Minibinder variants against a Shouchella ImmA/IrrE family metallo-endopeptidase

Target: MRYSTEKETRISHQLKSLGICSASDLSYENLCTVFNIDIHYHDGQSKCIFEDDYALIFLDNRLPYYEQRRVFFHELAHYLYHYGNQRKMPKPLLSLQEEQASYISLYLAMPRHIFEPALLKYESVESLQEVFELPKDMIVDRCNSLKRQRHRKVIQTKLQYKQLKHRRKREYK

Starting binder: MEEILEYLEERLEELFERLRANKERRKAARRSGEGGSGEDEEEQRREKRELVREFLEVMAEYDEYEREAERLRREELRR

In silico complex, binder last:
Amino acid sequence: MRYSTEKETRISHQLKSLGICSASDLSYENLCTVFNIDIHYHDGQSKCIFEDDYALIFLDNRLPYYEQRRVFFHELAHYLYHYGNQRKMPKPLLSLQEEQASYISLYLAMPRHIFEPALLKYESVESLQEVFELPKDMIVDRCNSLKRQRHRKVIQTKLQYKQLKHRRKREYK
Amino acid sequence: MEEILEYLEERLEELFERLRANKERRKAARRSGEGGSGEDEEEQRREKRELVREFLEVMAEYDEYEREAERLRREELRR
């Protein structure tokens, strides 16, 4: 994983502050209103053209709806967290931004404050797919991101406990 | 070839700004209570569709020239 807990937390906080608090708030209608986006459907490759606080997102009309949702959040990641026109960008920088957009899109499409409670409520990946309207592999990737974060927290807790135990020994001896 | 690409870039930038302005007008109309008549709202949506169509046409032209410029650059490097 190349995304940090801090970035996940920041994105979750930002979305919550904008009233995005449930999976139904992740509709195109709401997100386009909140982020000042126009969507255009065409029979061509999806892309996002943006400047400042306005974006035009082209969505490939040939894609199944859940795959179109994946692409929308990928383009949203570019709009919200990257600068500059992608058409003018050097290829090495564009490649880096595409990698970042991939993991940021998971946090936008399945924010922690919405996704973590949904994990407690729903029994299957298929149910989560219906709730978030996303492809199966995207749901699985998000689950794995939370497992990695829990593993990291467990390691940090063990280290803190060891440090406290060593400090108490020194203090009493 | 670079002159044509620069001209097309300027056209794309101009069209994008007009799309942005159209979106702002639609937002302002909604904030003022109801956005005026349904005819005004439909006219703004029609303008948006025409701007997007022209934007796509200019983008396709830009991509064609960019692809040709890249092909010529690669041929020159092989020498």

All structures and binding effects here are model predictions, and experiments might show something different.

Variant 1 makes the swaps Phe16His, Leu19Ile, Met59His and Asp63Asn in the starting binder, the first reference. Predicted binding is sharply reduced, and the model finds no reliable placement. In the reference, Phe16 and Leu19 on the first helix both touch target Tyr54, while Met59 and Asp63 on the second meet target Lys47 and Arg87, respectively. No swap can be blamed individually.

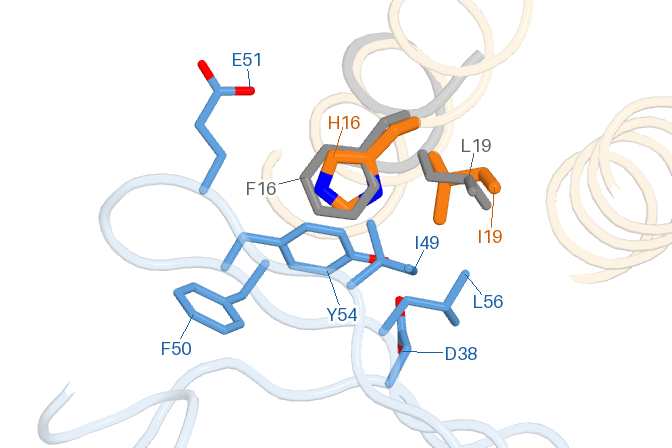
Phe16His and Leu19Ile, overlaid on the earlier pose near target Ile49 and Tyr54, with old side chains gray, new ones orange and target residues blue. Only one of the repeated predictions is pictured each time, with dashes for its possible hydrogen bonds; some don't hold up in repeat predictions, and the text doesn't count them.

Variant 2, Glu24Phe, is predicted to be advantageous. The glutamate only grazes target Asn36, whereas the ring rests against both Asn36 and Asp53. Broader contact and one less negative charge near an aspartate may explain the gain. Binder Lys27 also reaches the backbone of target Thr33, although binder Lys23 loses its salt bridge to target Asp38. This variant becomes the reference.

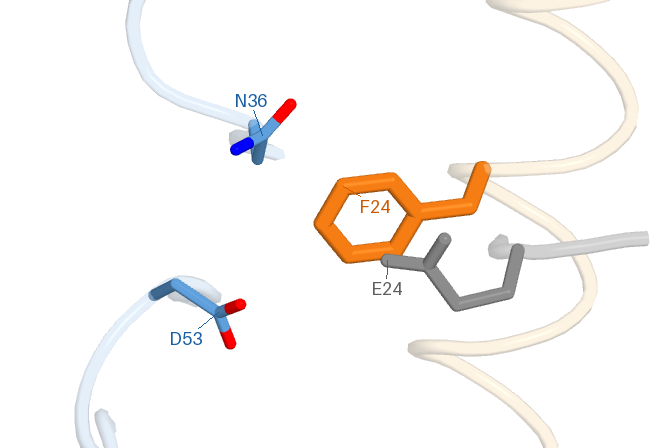
Glu24Phe beside target Asn36 and Asp53.

Variant 3 combines Glu17Trp, Leu19Ala, Lys23Ala and Val52Ile, and is predicted to bind much more weakly. Trp17 and Ile52 add contacts with target Glu51 and Leu56, respectively, but Ala23 lacks the lysine's contact with target Asn36 and its hydrogen bond to the Ile37 backbone. Both alanines still touch target Tyr54, though they probably cover it poorly.

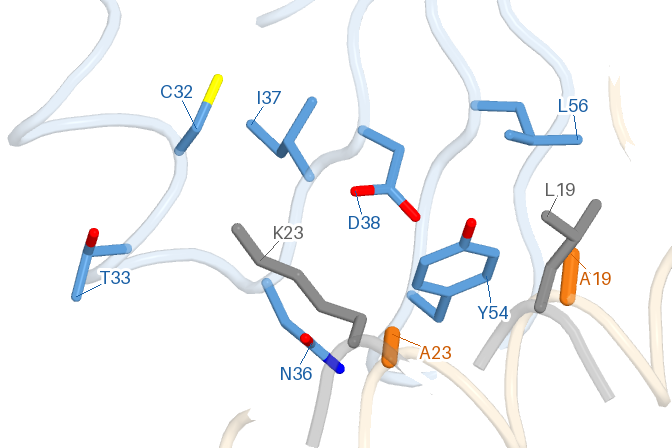
Lys23Ala and Leu19Ala near target Asn36, Ile37 and Tyr54.

Variant 4 carries Leu19Gln alone, which is predicted to be severely damaging. The leucine lies against target Tyr54, and with glutamine there the binder has no dependable docked position. A polar amide seems a poor substitute for hydrocarbon beside this ring.

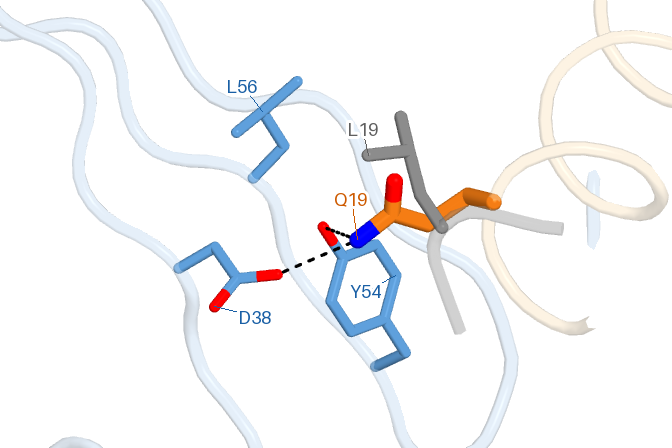
Leu19Gln with target Asp38, Tyr54 and Leu56.

With Tyr62Trp, variant 5, predicted binding is essentially unchanged. Neither ring holds a steady target contact in this comparison, so the extra bulk apparently adds little. The reference keeps tyrosine.

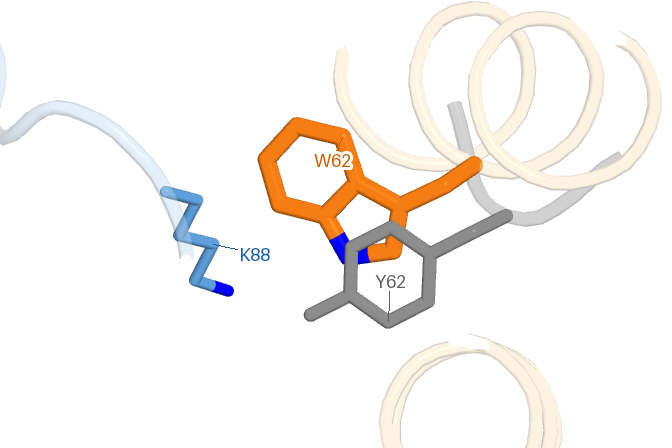
Tyr62Trp near target Lys88.

Variant 6 brings together Arg20Ala, Lys27Ile, Arg30Glu and Phe55Tyr. It is predicted to bind more weakly, and in a different pose. The salt bridges from Arg20 to target Asp53 and from Arg30 to target Glu29 disappear, as do Lys27's hydrogen bonds. Ile27 instead meets target Leu18, Val34 and Phe35, while Tyr55 moves to target Tyr83. Those polar links may have helped hold the original orientation.

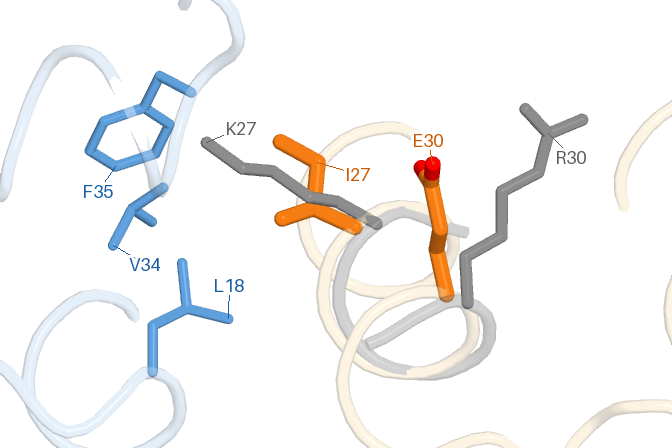
Lys27Ile and Arg30Glu near target Leu18, Val34 and Phe35, with the old binder overlaid on the new pose.

In variant 7, Arg26Val, predicted binding is reduced. Arginine forms a salt bridge with target Asp38, whereas the short, uncharged valine makes no lasting contact. Binder Lys23 takes over the pairing with Asp38, apparently without making up the loss in this setting.

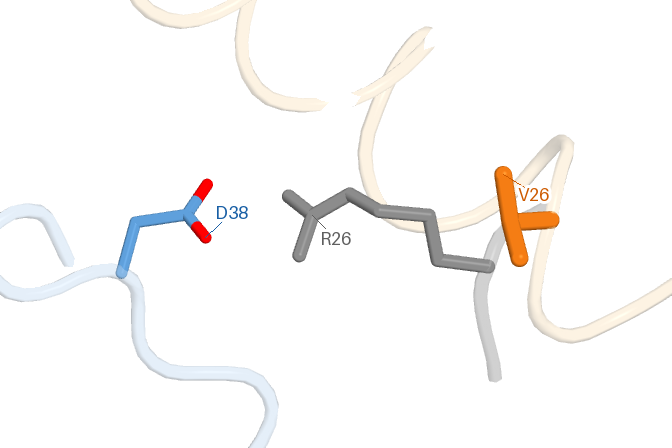
Arg26Val beside target Asp38.

Variant 8, with Phe16Glu, Glu17Trp, Lys23His and Phe24His, is predicted to bind far more weakly. Phe16 spans target Ile49, Phe50, Glu51 and Tyr54. In a shifted pose, Glu16 keeps only the Ile49 packing and pairs with target Arg87, but sits near the like charge of Glu51. His23 loses the bond to the target's Ile37 backbone. New hydrogen bonds from Trp17 to target Glu51 and His24 to target Asp53 do not appear to compensate.

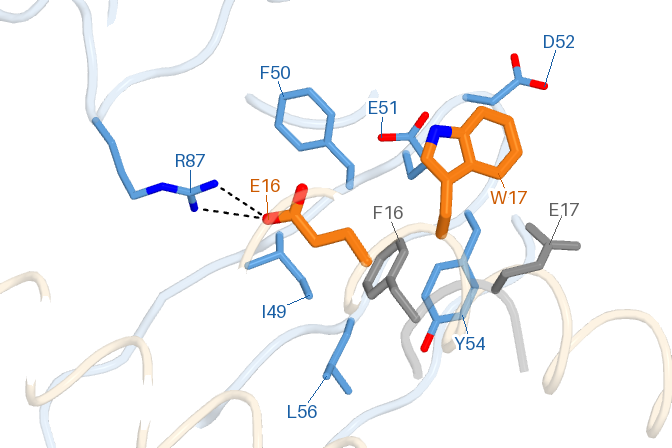
Phe16Glu and Glu17Trp near target Ile49, Glu51, Tyr54 and Arg87.

Variant 9 introduces Phe16Leu, Lys23Tyr and Lys48His, and predicted binding is improved. Leu16 retains the phenylalanine's partners, and His48 sits against target Asp38 as the lysine did. Tyr23 still touches target Asn36 and Tyr54, but hydrogen-bonds to the backbone of Cys32 instead of Ile37. A ring with a polar tip plausibly suits this spot, though its contribution is not isolated. All three swaps enter the reference.

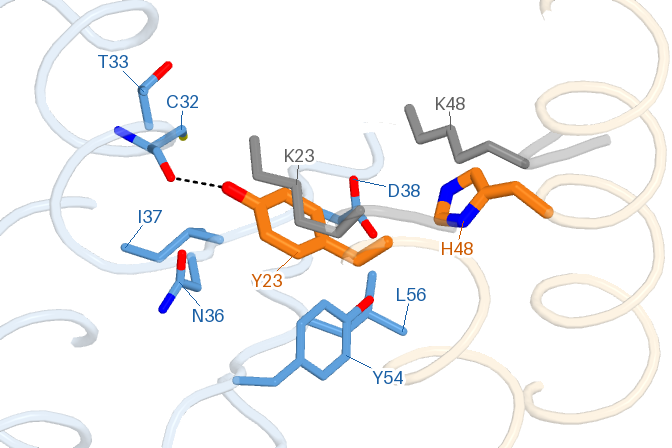
Lys23Tyr and Lys48His among target Cys32, Asn36, Asp38 and Tyr54.

Variant 10 consists of Tyr23Val, Lys27Ser and Tyr62Thr, a set predicted to be highly damaging. No trustworthy complex emerges. The shorter residues probably cannot reproduce the hydrogen bonds from Tyr23 and Lys27 to target Cys32, Thr33 and Asn36. The ring at 62, which here touches target Arg87, is also gone.

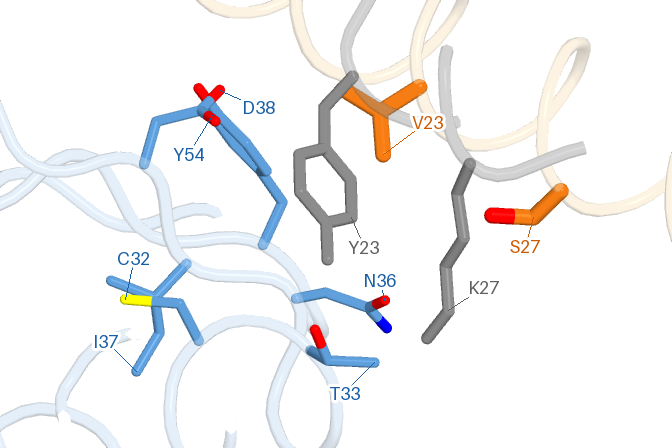
Tyr23Val and Lys27Ser near target Cys32, Thr33 and Asn36.

Variant 11, Arg26Thr, is predicted to be tolerated, with no clear gain or loss. Like valine earlier, threonine gives up the salt bridge to target Asp38. This time, binder His48 hydrogen-bonds to that aspartate and Tyr23 leans against it, which may make the arginine dispensable. Since both the swap and its surroundings differ, the explanation is uncertain. The reference retains Arg26.

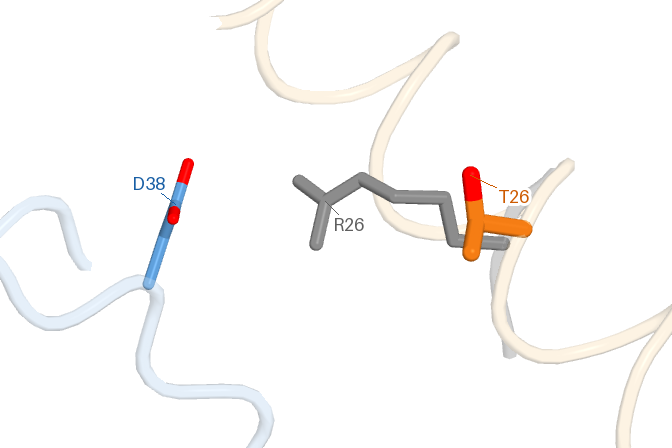
Arg26Thr beside target Asp38.

For variant 12, the swaps are Leu16Arg, Tyr23Met and His48Tyr, and predicted binding is reduced. Arg16 gains a salt bridge to target Glu51 but loses touch with Phe50 and Tyr54. Met23 fits against target Asn36, Ile37 and Tyr54, yet has no hydroxyl for the Cys32 backbone. Tyr48 keeps the contact with target Asp38, so the cost more likely comes from position 16 or 23.

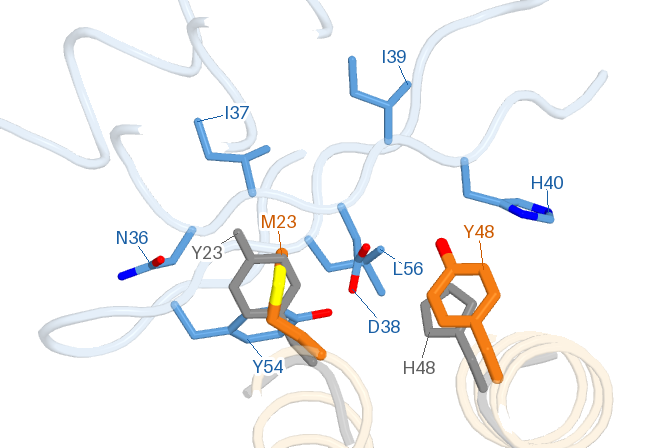
Tyr23Met and His48Tyr near target Asn36, Ile37, Asp38 and Tyr54.

Variant 13 contains Glu9Ser, Arg20Lys, Phe55Tyr and Met59Asp, and is predicted to bind more tightly. Lys20 forms salt bridges with target Asp52 and Asp53, where arginine reached only Asp53. Asp59 trades methionine's packing for salt bridges with target Lys47 and Arg87. Meanwhile, Ser9 gives up a salt bridge to target Lys88, and Tyr55 keeps target Ile49 but loses Phe58. Better charge matching is a plausible cause, although the swaps are not tested separately. This is the new reference.

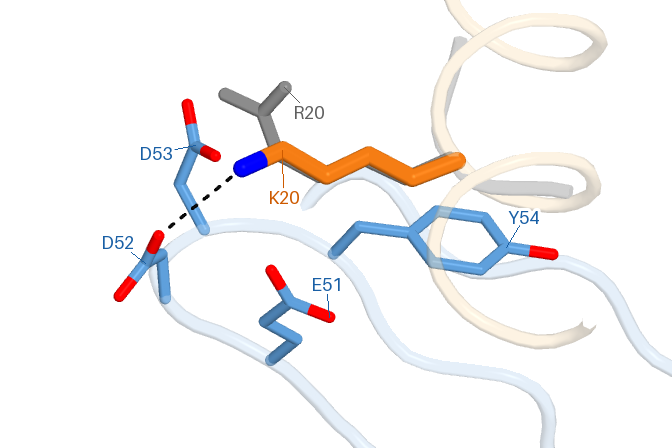
Arg20Lys beside target Asp52, Asp53 and Tyr54.

Variant 14, made of Leu19Asn, His48Phe and Glu66Asn, is predicted to bind more weakly. Leu19 now touches both Tyr54 and Leu56 of the target, and asparagine keeps only Tyr54. Asn66 loses the glutamate's contact with target Arg87. Phe48 adds a contact with Leu56, seemingly too little to offset these losses.

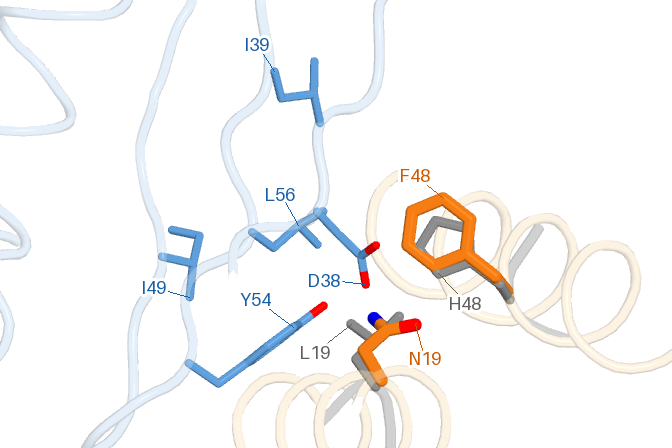
His48Phe and Leu19Asn near target Asp38, Tyr54 and Leu56.

Variant 15 groups Leu16Phe, Leu19Gln and Glu66Asn, which together are predicted to be damaging. Phe16 meets the same residues as leucine, but Gln19 merely brushes target Tyr54 and Leu56, and Asn66 again leaves target Arg87. Binder Lys20 also loses its pairing with target Asp53. Given its effect in variant 4, Gln19 is the leading suspect.

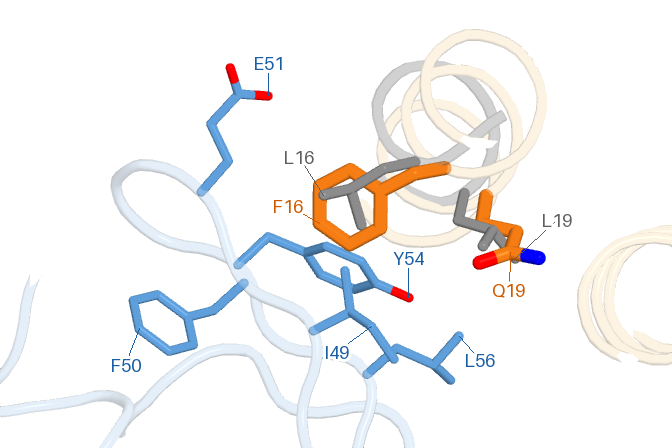
Leu16Phe and Leu19Gln near target Ile49, Tyr54 and Leu56.

The best design overall is variant 13, predicted to bind much more tightly than the start, with a confidently modelled interface. It carries Glu9Ser, Phe16Leu, Arg20Lys, Lys23Tyr, Glu24Phe, Lys48His, Phe55Tyr and Met59Asp.

Final binder: MEEILEYLSERLEELLERLKANYFRRKAARRSGEGGSGEDEEEQRREHRELVREYLEVDAEYDEYEREAERLRREELRR

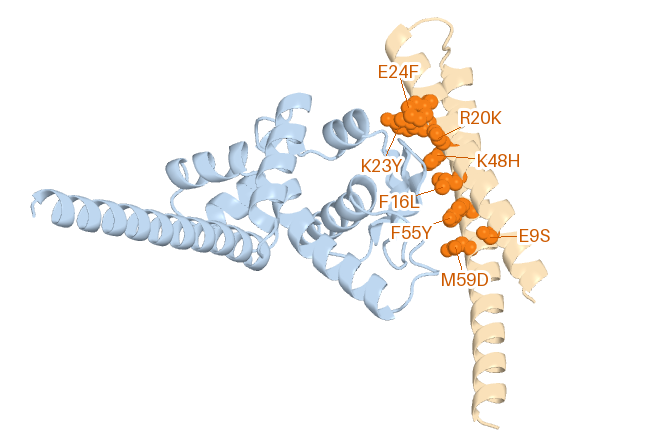
The final complex, with the target pale blue, the binder pale orange and side chains that differ from the start as orange spheres.

Against this target, the predictions favor a hydrophobic center over the strand residues Ile49, Tyr54, Leu56 and Phe58. The binder supplies it with leucine or phenylalanine at 16 and leucine at 19, backed by Val52, Tyr55 and Leu56 on its second helix. Next to this center, the models favor phenylalanine at 24 against target Asn36 and Asp53, and long hydrogen-bond donors, Tyr23 and Lys27, reaching the backbone of target Cys32 and Thr33.

Around the edge, the favored design matches charges. Binder Lys20 faces target Asp52 and Asp53, while binder Asp59 and Asp63 face the basic patch of target Lys47 and Arg87. Target Asp38 is met by binder Arg26 and His48, although threonine can stand in at 26 when Tyr23 and His48 are present.

The predictions argue most directly against a polar residue at binder position 19. They also disfavor charge at 16 and shortened side chains at 23 and 27, though that evidence comes only from combined swaps. Enlarging the ring at 62 brings no predicted benefit.